# Side-chain replacements in a minibinder against a CoA-binding domain-containing protein

A loop phenylalanine, surrounded by side chains from two binder helices, was the most distinctive residue of the target site. It belonged to a CoA-binding domain-containing protein from Sordariomycetes, paired here with a 70-residue minibinder. All structures were modeled, so every effect on binding was a prediction rather than a measurement.

Target sequence: MSTEAAARIFFSSPLFAVVGASSNPAKFGHKIFAWYHAQSISATPVNPTAATVTALGQEHAAVPNLSALPRPKETSVSIITPPAAMLKVLKEARELGIPAVWLQPGSFDDAVIAYAREEGAFNAVVAGDGGRGHEGWCVLVDGERALKAAGKLGEPDRGLERANEQPGTKLASQ

Starting binder: DFFEIFFKANIEDLEEYEVRFFLSMLFRKYPKSGRDLYEFFKKMLKKTTNPKIKKLIRKFIKKVEKLLRQ

A model of the two together, with the target as the first chain:
Amino acid sequence: MSTEAAARIFFSSPLFAVVGASSNPAKFGHKIFAWYHAQSISATPVNPTAATVTALGQEHAAVPNLSALPRPKETSVSIITPPAAMLKVLKEARELGIPAVWLQPGSFDDAVIAYAREEGAFNAVVAGDGGRGHEGWCVLVDGERALKAAGKLGEPDRGLERANEQPGTKLASQ
Amino acid sequence: DFFEIFFKANIEDLEEYEVRFFLSMLFRKYPKSGRDLYEFFKKMLKKTTNPKIKKLIRKFIKKVEKLLRQ
């Protein structure tokens, strides 16, 4: 599966969450969380210590971990964490049936990618393959292109239920 | 707009994985020449005191050197 196909599947979910979301505007976890809301995509912030995460002048209720998500099997998850924490997050995501994950650059290594790409673990994994040194895709850089490919760019909070392509690409599950 | 987000970041306030994110995205999307990127990383290396961050910046300098040879 190409990275483009994985990104389209990622944005096909009706719900989104950001692991590593932060209210601190200096942190990339904040910038990534804010990006979702700037695109009119409601994303649940996942933060083990904060009850809320503020972005774009709005306060959003946070959940402490993925098991607290209301509909994990319908939620695509963007992850920015230290690499030491990434494997635990991925194991939780897999156990809960989270269909797609986007591993932000800096948060993964080869072992993490190998785990995430085990057969049957996820319907889509966005990680690696982006950039001249395989640094990976980032929602801040590639997210608008991915939304456009999924037919979602510039649309009000409709979720990603409609893509410009036929529902469910032939190379990926719907 | 993309680079405004990254150039406003103060790397001294970032953890190692966040610095890796920052360097990775610069390496991927730097709008100027690879020579200019090399010089940017060299300047960052001179200003950075944390040994772990220095090691990481040196790794990206080597990536740029490989790119410039090709």

Each mutant was built on and compared with the current lead, initially the starting binder. All replacements were in the binder.

1. F21Y altered a helix 2 residue that lay against target F28, I32, I80, Q104, P105 and C138. It was predicted to be harmful. No reliable pose emerged, so a poor fit of the added hydroxyl in this design remained only a possibility.

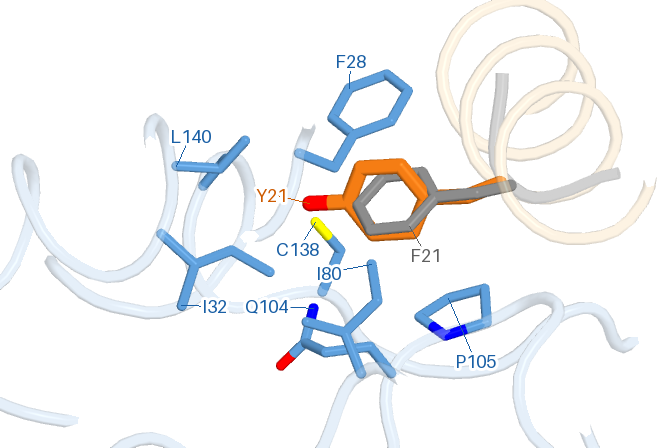
F21Y among target F28, I32, I80, Q104, P105 and C138, with the old side chain gray, the new one orange and target residues blue. Dashes in these pictures mark polar contacts in a single prediction; only those that persist from model to model count as bonds in the text.

2. I5Y+Y17V changed a helix 1 contact with target K31 and a helix 2 contact with target I80, T81 and P82. The pair was predicted to be harmful. The binder could not be placed confidently; valine may have lacked tyrosine's reach, but neither replacement was tested alone.

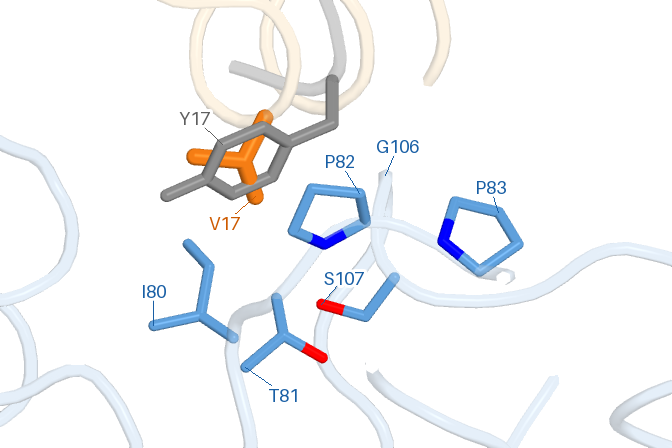
Y17V beside target I80, T81 and P82.

3. In F6Y+E15Q, the original helix 1 phenylalanine touched target F28, and the loop glutamate formed a salt bridge with target K27. The predicted effect was harmful. Without a dependable pose, added polarity and lost charge were both plausible causes.

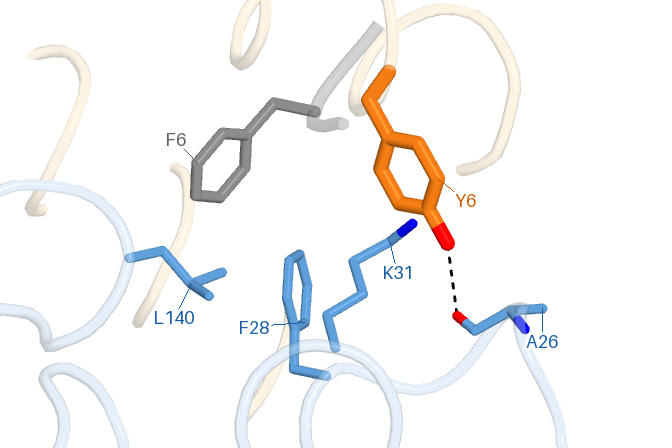
F6Y near target A26, F28, K31 and L140.

4. F2P+L67F involved both ends of the binder, where F2 met target V141 and L67, in helix 4, met target R132. Predicted to be helpful, this mutant became the current lead. Both new residues kept those partners, and binder D13 gained contact with target A26. An aromatic ring may have suited arginine's flat guanidinium group, although the proline could equally have been responsible.

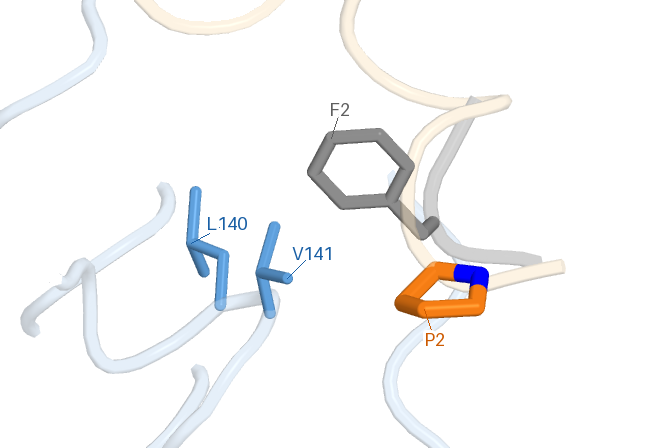
F2P near target L140 and V141, with the old binder laid onto the new pose.

5. F7M+E15L replaced a helix 1 residue without a consistent target partner and a glutamate that now only grazed target K27. It was predicted to be harmful. The new residues were similarly peripheral, but binder D13 lost target A26 and binder M25 lost target V141, suggesting an indirect effect on the binder's seating.

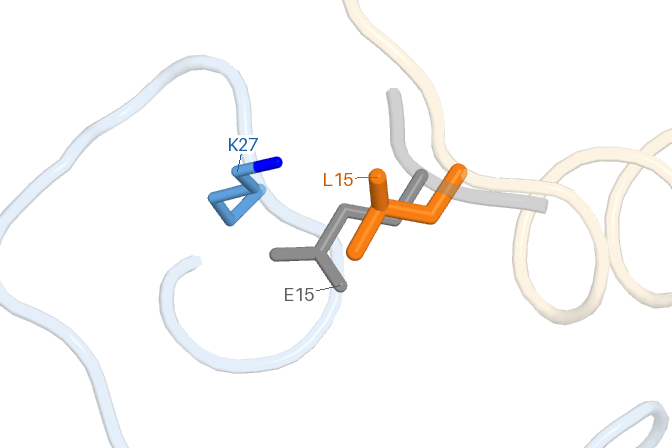
E15L beside target K27.

6. R20H exchanged a helix 2 arginine that rested on target G106. The replacement was predicted to be harmless, though without benefit, and was not retained. Histidine met the same glycine, so that contact apparently did not require a long, charged side chain.

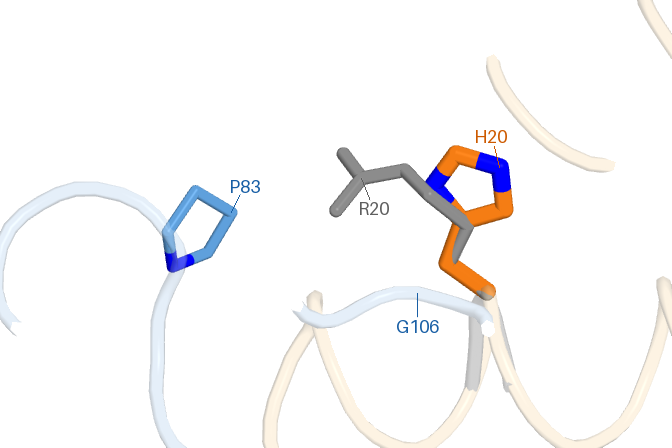
R20H near target P83 and G106.

7. F6L removed a ring that spanned target F28 and V141 in the current lead. A harmful effect was predicted. Leucine kept only the F28 contact, while binder E18 gained packing against target K27. The smaller side chain was probably unable to bridge both hydrophobic partners.

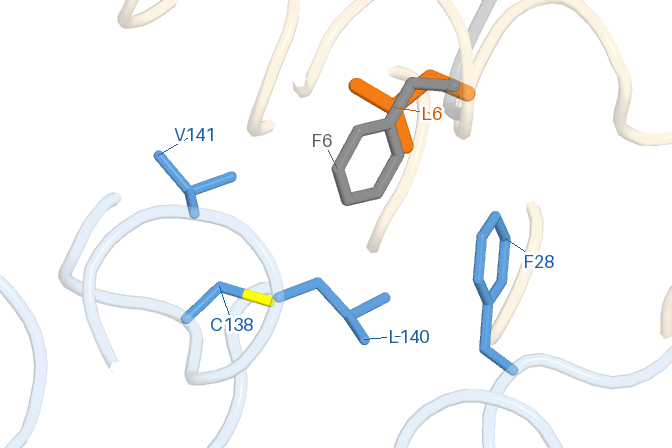
F6L among target F28, C138, L140 and V141.

8. I5E+F27K introduced charges where I5 touched target K31 and where the backbone of F27, in helix 2, hydrogen-bonded to target R132. It was predicted to be very harmful. No convincing pose resulted. Lysine may have been repelled by the arginine, though lost packing at position 5 could also have contributed.

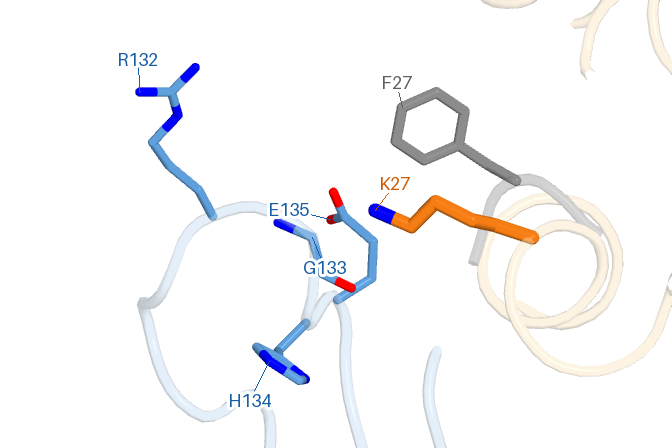
F27K beside target R132, G133, H134 and E135.

9. E18S shortened a helix 2 glutamate that formed a salt bridge with target K27 and a hydrogen bond to the backbone of target F28. This was predicted to be harmful. Serine touched F28 but made neither polar interaction, and binder D13 lost its contacts with target A26 and K27. Glutamate thus appeared to secure this target loop.

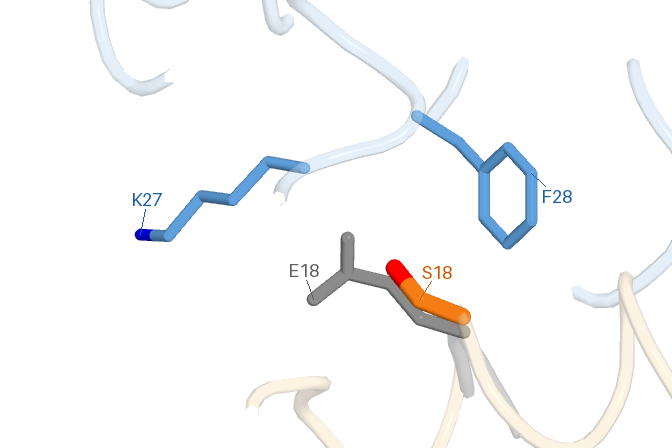
E18S next to target K27 and F28.

10. E18L placed a hydrophobic residue at the same link to target K27 and F28. It was predicted to be severely harmful, and the binding pose was uncertain. Leucine, like serine, lacked the carboxylate, and it may also have screened the target's polar groups from water without offering them a partner.

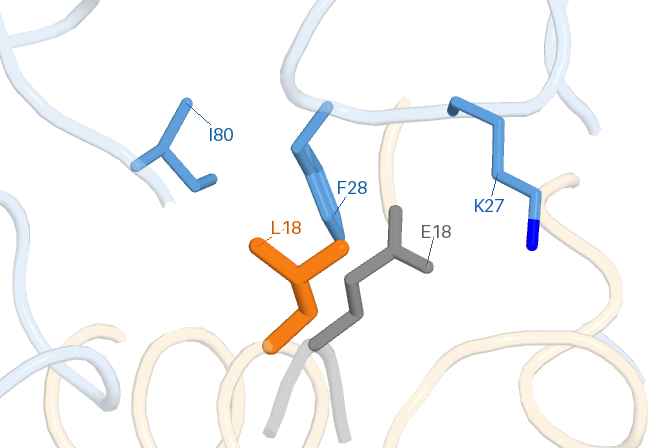
E18L near target K27, F28 and I80, with the mutant laid onto the earlier design's pose.

11. F22L trimmed a helix 2 residue lying against target F28. The replacement was predicted to be very helpful and was carried into the current lead. Leucine touched the same residue, so the contacts did not explain the gain; a smaller hydrophobe may simply have fitted better beside the ring.

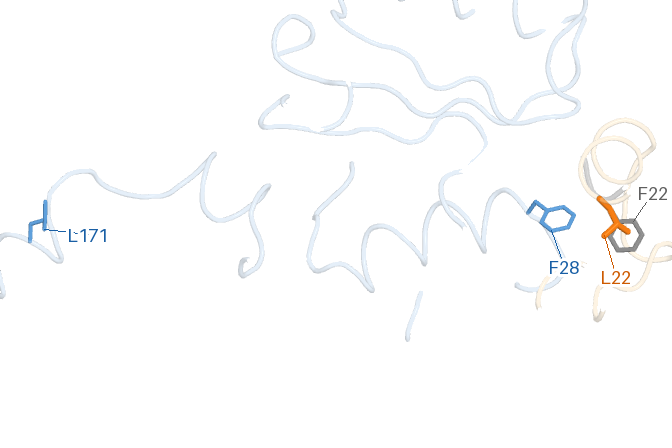
F22L with target F28 and L171.

12. R20H+F21L changed the arginine on target G106 and the phenylalanine against target F28, I32, Q104, P105 and C138. The combination was predicted to be helpful and became the current lead. H20 retained G106, while L21 touched only F28, P105 and C138. The earlier neutrality of R20H pointed to leucine as the cause, although that comparison came from a different background.

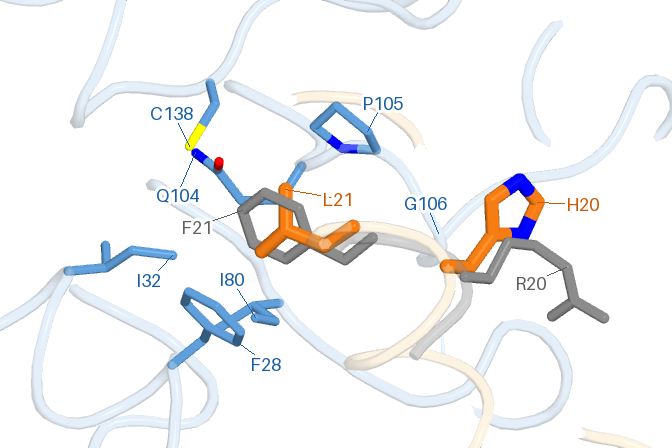
R20H+F21L among target F28, I32, Q104, P105, G106 and C138.

13. S24T added a methyl group to a helix 2 serine touching target E135. Its predicted effect was neutral, leaving the current lead unchanged. Threonine kept E135 and reached target P105, but binder M25 lost that proline, so one contact may have offset the other.

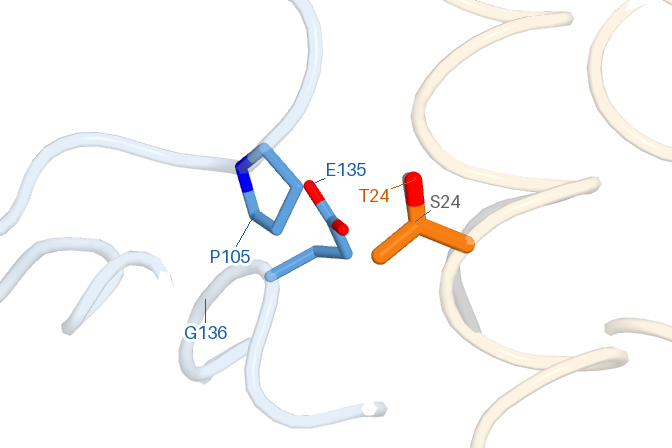
S24T near target P105, E135 and G136.

14. F6M+F27D removed two rings: F6 contacted target F28, L140 and V141, while F27 lay on target R132 and E135 and made its backbone hydrogen bond to R132. The mutant was predicted to be very harmful. M6 had no stable partner, and D27 merely brushed target G133. Binder E15 gained a salt bridge with target K27, but binder D13 lost its bond to that lysine and binder M25 left target P105. Losing aromatic packing in two places was the likely cause.

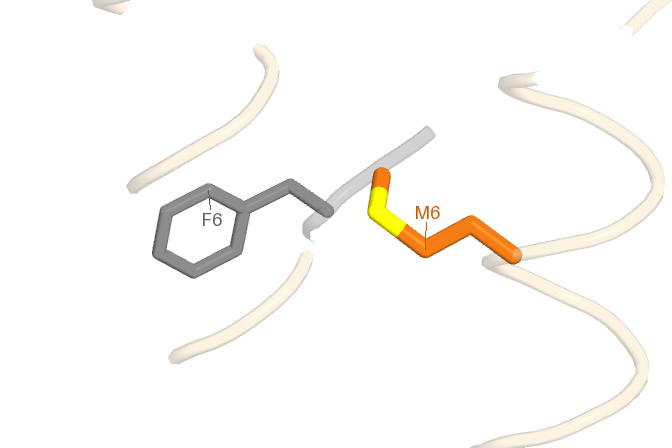
F6M, with the old binder laid onto the new pose and no target residue near enough to draw.

15. L21Y+F27W enlarged the leucine facing target F28, P105 and C138 and the phenylalanine facing target R132 and E135. It was predicted to be harmless but no better, and was not kept. Y21 added target I32, I80 and Q104, hydrogen-bonding to the last, and binder F6 reached C138. W27 preserved the R132 interactions but lost E135. Given mutant 1, tolerance of tyrosine at position 21 seemed to depend on the surrounding binder residues.

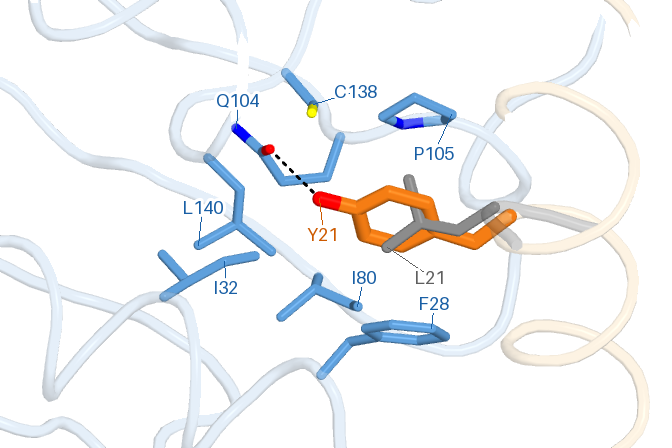
L21Y among target F28, I32, I80, Q104, P105 and C138.

16. L22D+F27Y altered the leucine on target F28 and the phenylalanine on target R132 and E135. A strongly harmful effect was predicted, with no trustworthy pose. Burying a charge against F28 was probably costly, although the tyrosine may have shared responsibility.

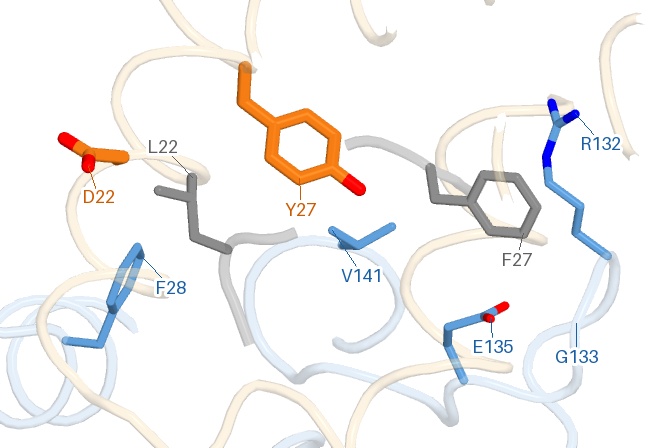
L22D+F27Y near target F28, R132 and E135, with the mutant laid onto the earlier design's pose.

17. D13K+F27Y paired the same replacement at target R132 and E135 with a charge reversal in the binder's loop, where D13 touched target A26 and made a backbone hydrogen bond to target K27. It was predicted to be harmful. K13 scarcely reached A26, and Y27 had no lasting contact. In binder helix 1, F3 gained target F28 and L140, I5 lost target K31, and F6 traded target L140 and V141 for A26. This suggested a shifted interface, attributable to either replacement or both.

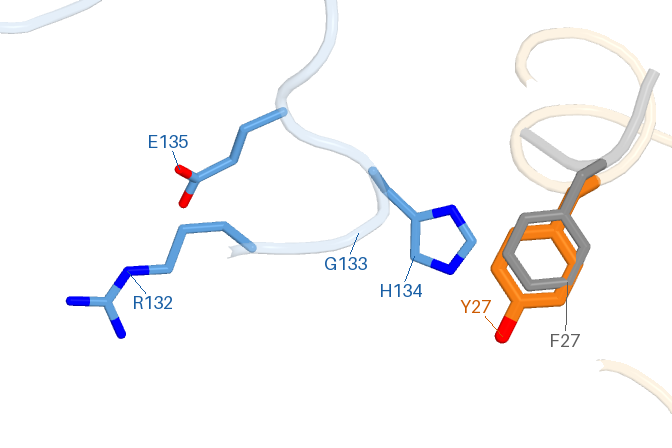
F27Y beside target R132, G133, H134 and E135.

The best design was mutant 12, which carried F2P+R20H+F21L+L22 in place of the starting residues, together with L67F. It was predicted to be far better than the starting binder, and its interface was modeled with confidence.

Final binder: DPFEIFFKANIEDLEEYEVHLLLSMLFRKYPKSGRDLYEFFKKMLKKTTNPKIKKLIRKFIKKVEKFLRQ

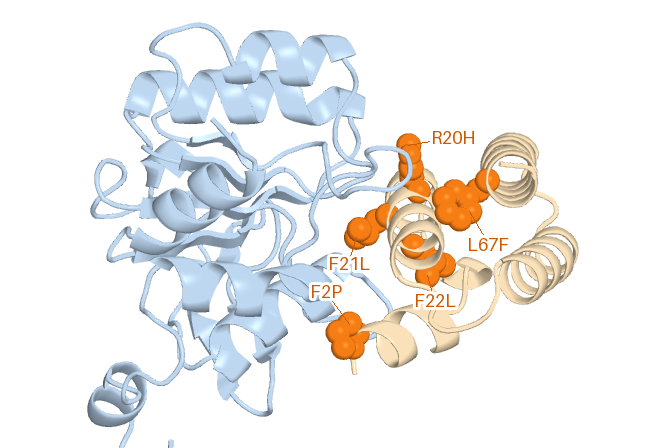
The final complex, with the target pale blue, the binder pale orange and side chains differing from the start as orange spheres.

The predictions favored a hydrophobic cluster around target F28, with phenylalanine at binder position 6 extending to target L140 and V141, and leucines at positions 21 and 22. Fit seemed to matter more than bulk, with F22L the clearest single gain. Beside this cluster they favored glutamate at position 18, engaging target K27 and the F28 backbone. At target R132, the favored design placed phenylalanines at binder positions 27 and 67, though the evidence came only from paired replacements, as it did for binder P2, I5, D13 and Y17. Position 20 accepted arginine or histidine, and position 24 serine or threonine. Salt bridges from binder R28 and K63 to target D142 and E135, respectively, were present but never probed. The predictions argued against removing the carboxylate at position 18 or the ring at position 6 and, less directly, against charged residues at positions 22 and 27 or tyrosine at 27.